Our target is the bacterial endoribonuclease YoeB.

Target sequence: MKVQFASRGWEDYLAWQRDRQMLKRVNTLIEDIRRNGHQGIGKPEQLRGNWSGFWSRRIDQEHRLVYRIVDDTVQIAQCRYHYE

Starting antibody Fv: VH: QVQLQQSGPRLVRPSQTLSLTCAISGDSISSSSYYYSWIRQSPSRGLEWLGRTEVNIFGSNDYAVSVKSRITVNPDTSRNQFTLQLNSVTPEDTALYYCARESFWLEGLTLKFEAYWGQGTLVTVSS VL: QSALTQPASVSGSPGQSITISCTGTSSEIGRYLFINWYQQHPDKAPKVLLYEVSKRRSGVSSRFSGSKSGNTASLTISGLQAEDQADYHCSSIVIRGGLVFGGGTKLTVL

Computed backbone of the complex, before any changes:
């Protein structure tokens, strides 16, 4: 599965380059999504409302990875802070 | 075989709006998550990224701080093209303008990057 | 004005190696891994040579290599050839999803 980033997702991913521990957590979730889809670690949750079609994984108490899977591609919408 | 073909005026008067068009061939502008950017080049500033639009359901635009008050980048999916509008131009906006399509993806955890550039349009801002 | 500093020009003879530097801040270079190099021949658009510091785009010769130390990224061209004579630009892909370019370096092959 390919992994692509939306603008916010890319900006968040670049920001994590400054924090090796957090980058490792994010990469672990990305690998899990690539391997297992919507079933895996980080308490996968299907989102609703304005985020319909997206899923989240828990990075830690404060941060979430928001993504969807389309045409064998994981699209990262954001990976820092909580979604609204 | 993705190709970007630029068009637009080569002379613009100060205080007017600079408008350029970039047409995409060999692929649809709405296929996958691509970034469509404008970059300019001048002897005094070198290469300068101006901004981009993302054509998908994420629907975001990002603009360089130096021009963000004056710039708009718009996709036109029905014509398979995107445009630059830069308001209130001055002679300092004289440059060679490029459009580009950019892609970022991961294969495994290896980041990949690709960019296709248009041919360039020299725009002179002068009375 | 460019946010990344490159030498204005470098020169070398065929067969030699040269290095072009690209210096920024910790927030532009030092902490980021996504630093690109572009080659631009006269009257042509820039083309990506390297991305993510040292990764070569498909079809780019292994004579081109990249590295980063502290706040400085470097492009090294070994075995210089006449066709390597071009302008070379570095960039960093920064927060807000854009590119910040260096001022460019003119390489002359003597």

Every structure and every effect on binding described here comes from computation rather than experiment.

## Variant 1: H:S33V

We write H: and L: for the binder's heavy and light chains, leave target residues unprefixed, and number sequentially along each chain.

Let's talk about H:S33V, in CDR-H1, where the serine only grazes Q4, F5 and Q75. The swap is predicted to help binding. Valine rests against Q4 and Q75 and makes a backbone hydrogen bond to Q4, although H:Y35 loses touch with A6. Its branched side chain probably fills space that serine leaves open. This becomes our template, the best design so far, on which we build.

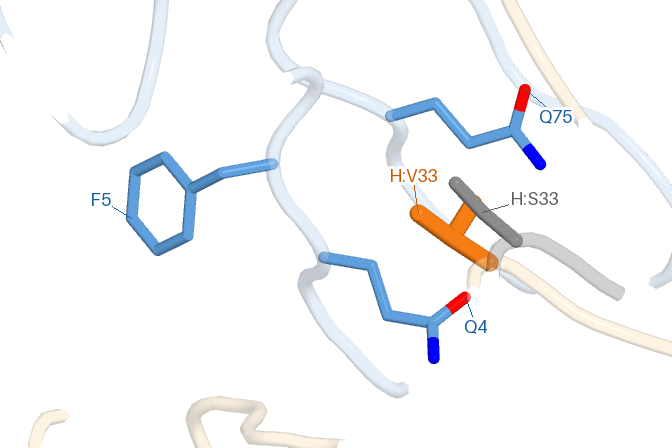
H:S33V beside Q4, F5 and Q75, with the old side chain gray, the new one orange and target residues blue. Throughout, dashed lines are the polar contacts of just the one model drawn; the discussion ignores those that don't recur across predictions.

## Variant 2: H:L106I and L:R31Y

In CDR-H3, H:L106 hydrogen-bonds to V3, backbone to backbone, and nestles against V3, F5 and I30. In CDR-L1, L:R31 lies against R18. Applied to this binder, the two swaps are predicted to be detrimental, so the template stays.

Isoleucine keeps the backbone bond but packs only against F5, and H:L109 loses N27 and E31. The tyrosine still meets R18. Branching closer to the backbone may fit the hydrophobic patch poorly.

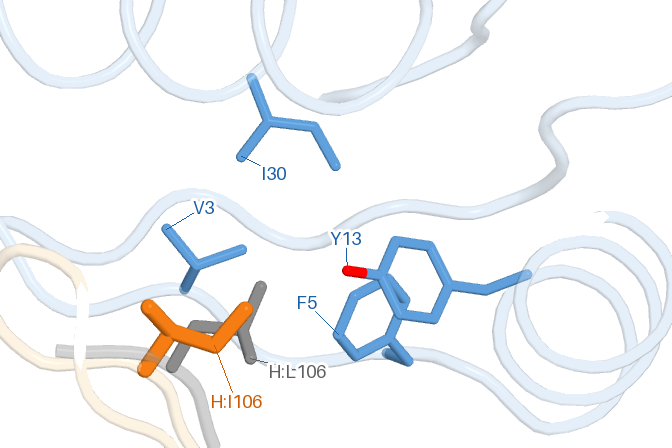
H:L106I with V3, F5, Y13 and I30.

## Variant 3: L:R31Y and L:R96H

Now L:R31Y, facing R18, is paired with L:R96H in CDR-L3, where the arginine just brushes E11. The predicted grip on the target tightens, and both swaps join the template.

Each new residue keeps the same partner, while H:E54 loses A6. Plausibly, tyrosine offers R18 a flat face without the repulsion between positive charges, though this pair alone cannot assign credit.

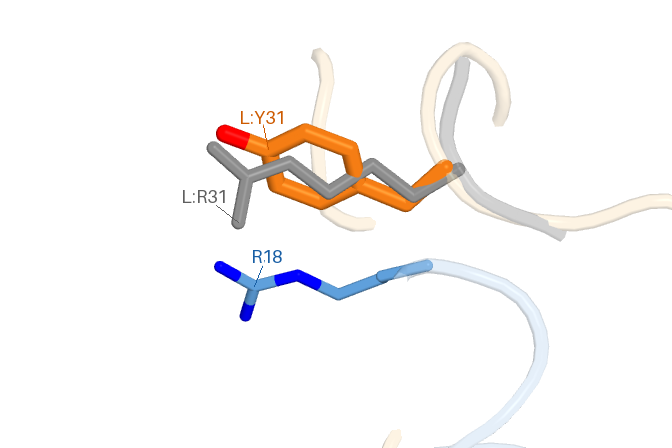
L:R31Y next to R18.

## Variant 4: H:V33S and H:F58Y

Here H:V33, which holds Q4 and Q75, returns to serine. In CDR-H2, H:F58 gains a hydroxyl on a ring that sits among A6, W51, F54 and A77. Predicted binding with these swaps worsens sharply, and we keep neither.

No reliable pose emerges, so we have no contacts to explain the drop. The reversion undoes an earlier gain, and a hydroxyl might also be costly in such nonpolar surroundings.

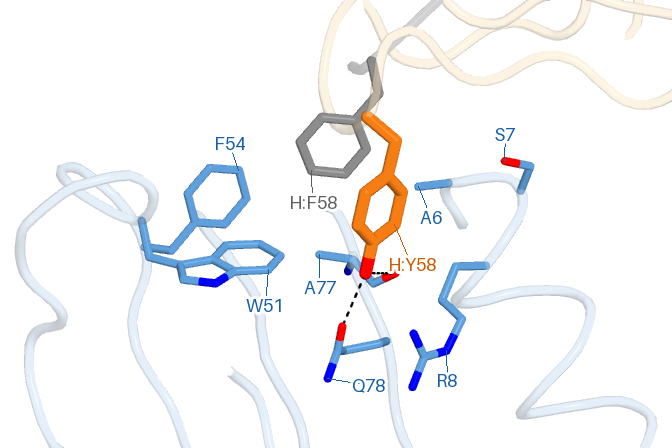
H:F58Y with target residues including A6, W51, F54 and A77.

## Variant 5: H:I57V and L:Y31H

H:I57, in CDR-H2, touches A6 and Q75, and L:Y31 leans on R18. Introduced into the template, valine and histidine produce a predicted loss in binding.

Valine keeps A6 but no longer reaches Q75, while histidine stays on R18. Both side chains are smaller, so either may cover the target less well.

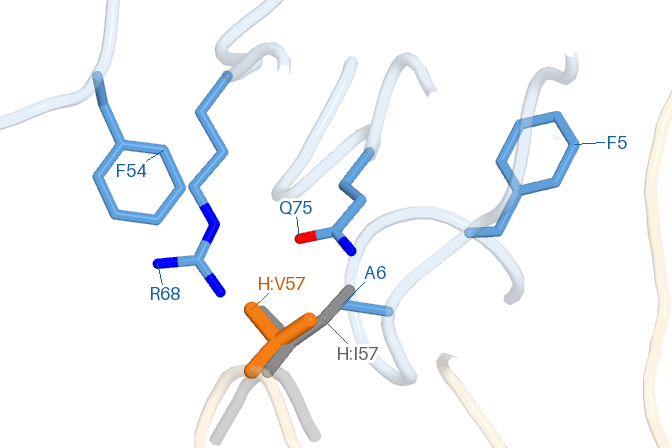
H:I57V among F5, A6, F54, R68 and Q75.

## Variant 6: H:R52F and H:F58L

Both swaps lie in CDR-H2. H:R52 has no steady partner in the template, while H:F58 contacts A6, W51, F54 and A77. In silico, this variant's affinity improves over the template, and we carry both swaps forward.

The new phenylalanine settles against S7, leucine touches only A6, and H:I57 picks up F54. Removing an unpaired charge may help, and the smaller leucine may give its neighbor room.

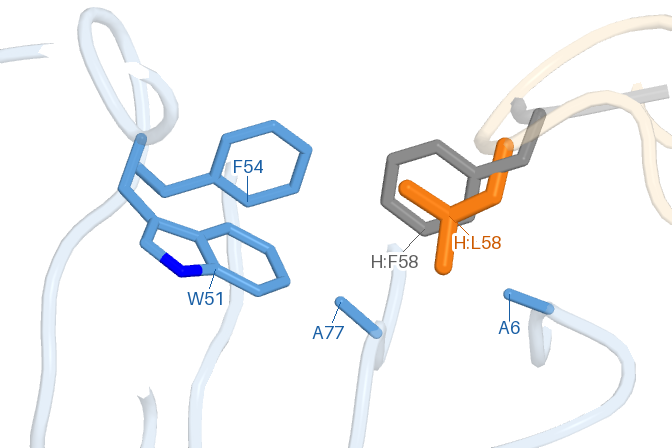
H:F58L with A6, W51, F54 and A77.

## Variant 7: H:L58F and L:I93Y

Let's talk about H:L58F together with L:I93Y. The leucine touches A6, and the isoleucine, in CDR-L3, skims W10. The pair is predicted to hurt binding.

Phenylalanine regains W51, F54 and A77, while tyrosine only grazes W10 and L14. Elsewhere, H:L106 gains I30 and L:I95 gains E11. These added contacts do not explain the loss, and the template stands.

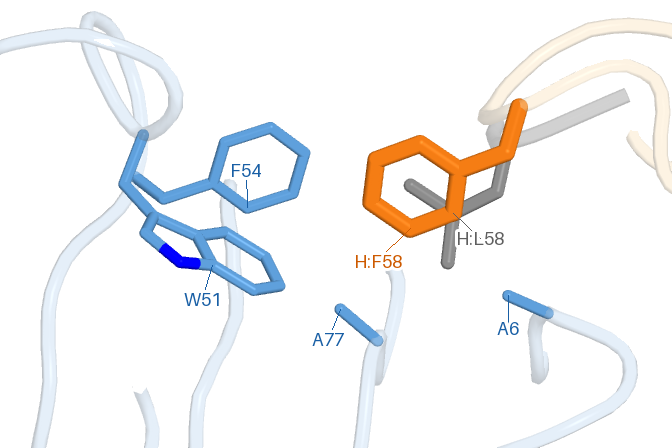
H:L58F with A6, W51, F54 and A77.

## Variant 8: H:S32G and H:L58F

H:S32, in CDR-H1, hydrogen-bonds to Q4, and H:L58 rests on A6. Applied to this binder, glycine and phenylalanine are predicted to be detrimental.

Glycine gives up that bond and merely brushes Q4 and Q75, and the ring meets only W51. H:N56 also loses its backbone hydrogen bond to R68, and H:I57 loses Q75. Both loops seem less well seated.

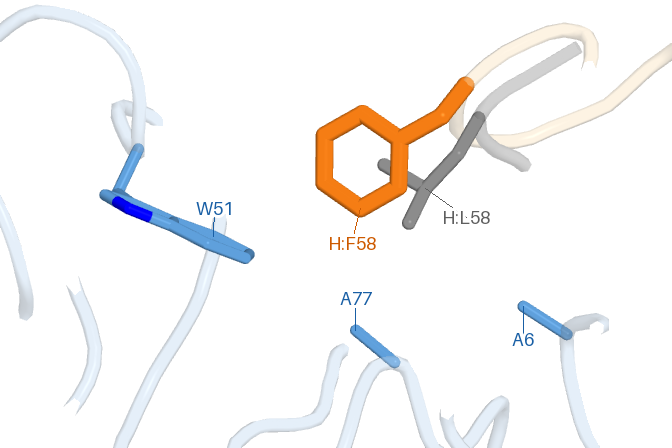
H:L58F near A6, W51 and A77.

## Variant 9: H:W105Y and H:E107T

We move to CDR-H3, where H:W105 lies against K2 and H:E107 has no lasting target contact. With both swapped, the modelled grip loosens.

Tyrosine still meets K2, threonine finds no partner, and L:F34 gains Q17, so the contacts offer no clear cause. Perhaps tryptophan's broader ring covers the lysine better, or the glutamate's charge helps from a distance.

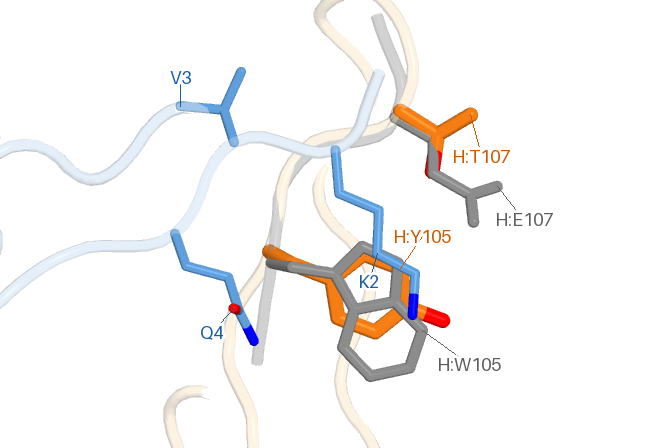
H:W105Y and H:E107T with K2, V3 and Q4.

## Variant 10: H:F52R and H:W105Y

This time H:W105Y, at K2, comes with a return to arginine at H:F52, which sits against S7. Computed binding with this pair worsens greatly.

Yet arginine and H:D62 both hydrogen-bond to S7, tyrosine touches K2 and Q4, and H:E54 gains A6. One reading is that the new bonds cannot repay the cost of taking charged groups out of water.

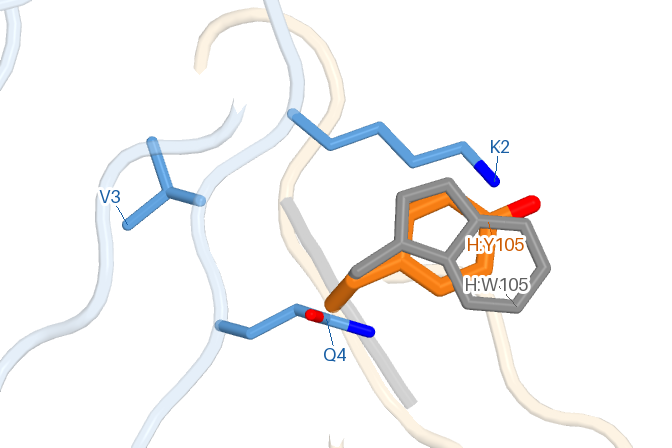
H:W105Y beside K2, V3 and Q4.

## Variant 11: H:N56D and L:H96R

H:N56, in CDR-H2, makes a backbone hydrogen bond to R68, and L:H96 now rests against E11. Introduced into the template, these swaps produce a loss in predicted binding.

Arginine stays on E11, but aspartate has no stable contact, although we might expect its charge to attract R68. The lost bond is the likelier cause.

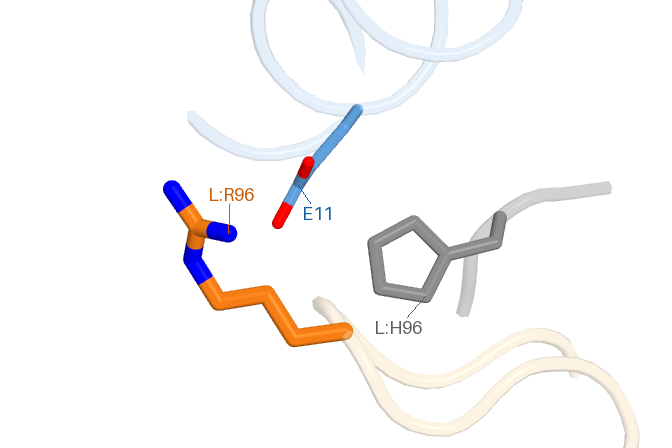
L:H96R near E11, with the old binder laid onto the new pose.

## Variant 12: L:H96R

Now we see L:H96R alone, again replacing the histidine at E11. In silico, affinity is about on par with the template, which keeps its histidine.

Arginine has no steady partner here, so that contact appears dispensable. This points to H:N56D as the liability in variant 11, and suggests that L:R31Y drives the gain in variant 3.

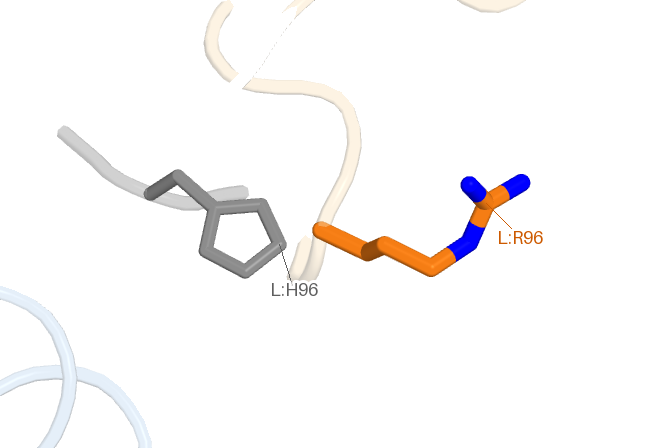
L:H96R, with the old binder laid onto the new pose and no target residue close enough to draw.

## Variant 13: H:Y35F and H:W105Y

Let's talk about H:Y35F with H:W105Y. In CDR-H1, H:Y35 sits against S7 and hydrogen-bonds to the backbone of F5 and S7, while H:W105 covers K2. The pair is predicted to hurt binding badly.

Phenylalanine touches A6, S7 and W10 but cannot make those bonds. H:Y105 meets K2 and Q4, and H:E54 gains contact with A6 and hydrogen bonds to S7. The missing hydroxyl probably matters, though the other swap may share the blame.

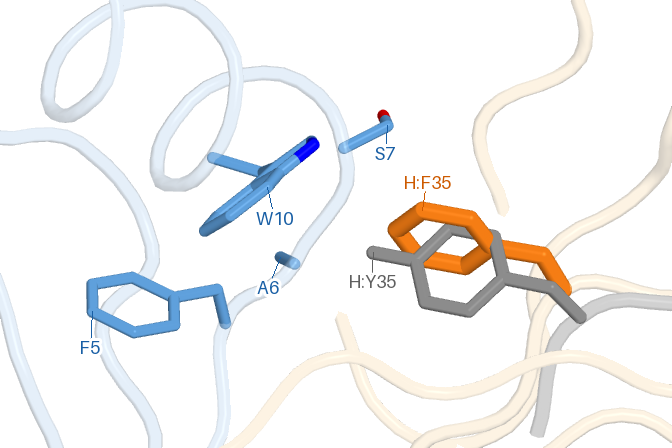
H:Y35F with F5, A6, S7 and W10.

## Variant 14: H:L58F and H:W105Y

Here we replace the leucine on A6 and the tryptophan on K2. Applied together, the swaps are predicted to be strongly detrimental.

Phenylalanine touches only W51, and tyrosine meets K2 and Q4. H:E54 gains A6 and a bond to the S7 backbone, but H:F52 loses S7, H:N56 loses R68 and H:I57 loses Q75. As in variant 8, the bulkier ring may unsettle CDR-H2.

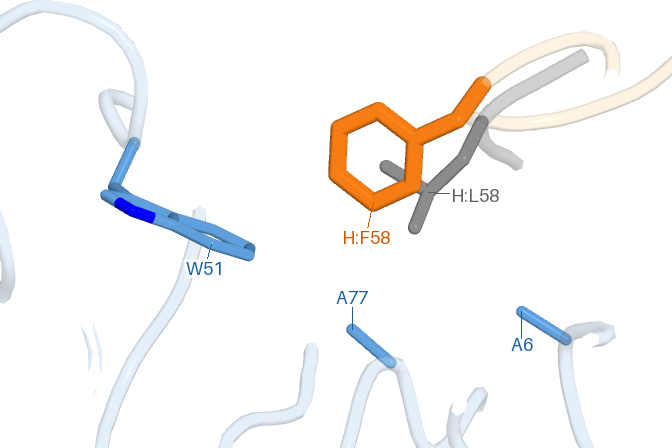
H:L58F beside A6, W51 and A77.

## Variant 15: H:Y35L and L:V94F

H:Y35 bonds to the backbone of F5 and S7, while L:V94, in CDR-L3, hardly reaches L14. With leucine and phenylalanine in their places, the predicted grip loosens.

Leucine touches S7 without those bonds, and phenylalanine finds no steady partner. H:V33 trades Q4 for A6, while H:E54 gains A6 and a bond to the S7 backbone. Losing the tyrosine may let CDR-H1 slip.

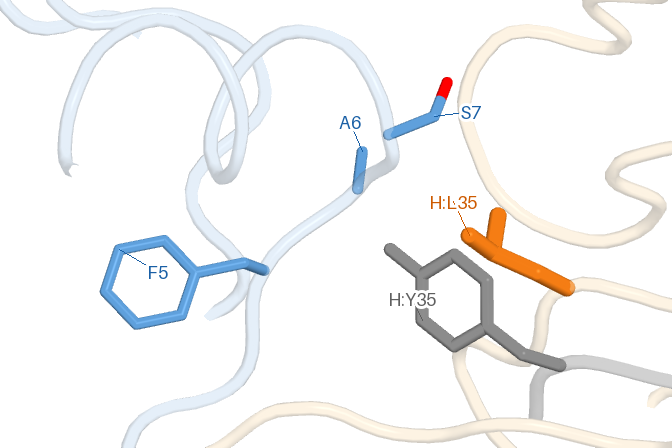
H:Y35L with F5, A6 and S7.

## Variant 16: H:Y35F and L:H96R

We take the backbone-bonding hydroxyl off H:Y35 and replace L:H96, which touches E11. Predicted binding with these swaps worsens.

Phenylalanine lies against A6 and S7 with no hydrogen bonds, and H:V33 loses its bond to Q4. Arginine gains a backbone hydrogen bond with E11, H:S60 bonds to S7 and L:I95 touches E11. Since L:H96R alone is about neutral, this is our clearest evidence that the hydroxyl matters.

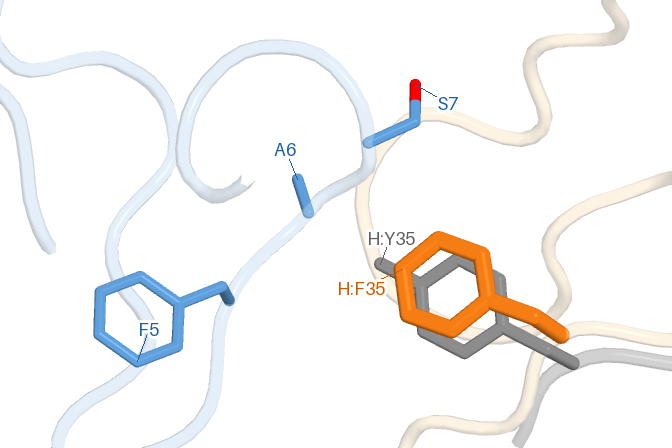
H:Y35F near F5, A6 and S7.

## Variant 17: H:I57M and H:L106R

In the template, H:I57 contacts F5, A6, F54 and Q75. H:L106 bonds to the V3 backbone and rests against V3, F5 and Y13. Introduced together, the swaps produce a large predicted loss in binding.

Methionine leaves F5 and adds R68, I76 and A77. Arginine keeps leucine's contacts, adding I30 and a hydrogen bond to N27. Packing grows elsewhere too, although H:V33 loses its bond to Q4. Placing a charge in a hydrophobic patch, or pinning down flexible side chains, may outweigh the extra contact.

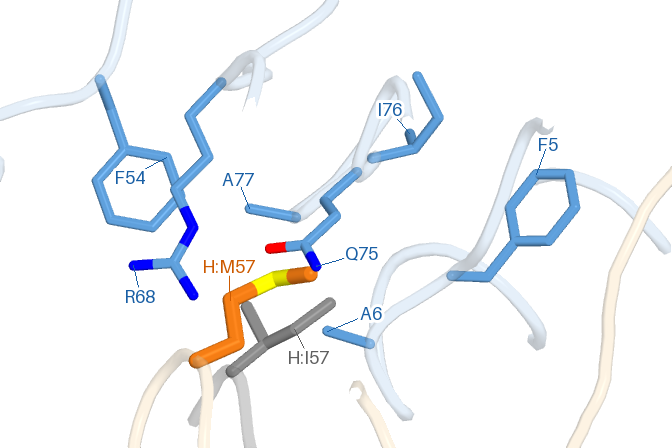
H:I57M among F5, A6, F54, R68, Q75, I76 and A77.

## What YoeB wants from a binder

The best design is variant 6, carrying H:S33V, H:R52F, H:F58L, L:R31Y and L:R96H. It is predicted to bind far better than the start, with a confidently modelled interface.

Final sequence: VH: QVQLQQSGPRLVRPSQTLSLTCAISGDSISSSVYYYSWIRQSPSRGLEWLGFTEVNILGSNDYAVSVKSRITVNPDTSRNQFTLQLNSVTPEDTALYYCARESFWLEGLTLKFEAYWGQGTLVTVSS VL: QSALTQPASVSGSPGQSITISCTGTSSEIGYYLFINWYQQHPDKAPKVLLYEVSKRRSGVSSRFSGSKSGNTASLTISGLQAEDQADYHCSSIVIHGGLVFGGGTKLTVL

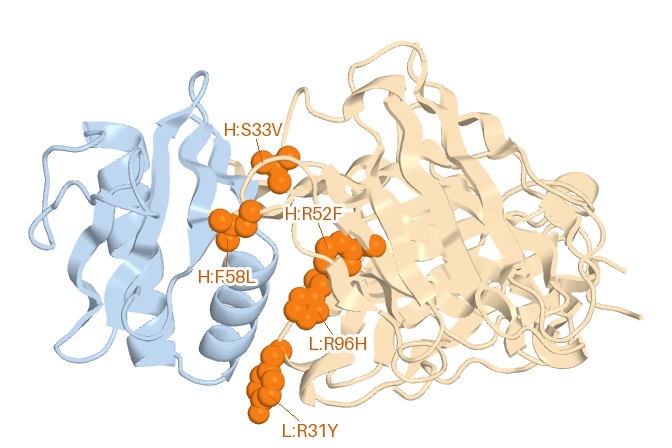
The final complex, with YoeB pale blue, the binder pale orange and side chains that differ from the start as orange spheres.

The predictions favor a binder that follows the target from K2 to S7, anchored by hydrogen bonds from H:S32, the H:Y35 hydroxyl and the backbone at H:V33 and H:L106. Next to these, H:N56 holds R68, while H:F104, H:L111, L:Y32 and L:F34 cover the helix bearing W10, L14 and Q17, though no variant tests that helix-facing group.

For packing, they favor valine at H:33 and, on evidence from paired swaps, isoleucine at H:57 and leucine at H:58 and H:106. Those pairings also favor uncharged rings: H:F52 on S7, H:W105 on K2 and L:Y31 on R18. L:96 accepts histidine or arginine.

They argue against removing the H:Y35 hydroxyl and, less directly, against aspartate at H:56, arginine at H:52 or H:106, and restoring a ring at H:58. On this target, extra contacts alone are a poor guide to better predicted binding.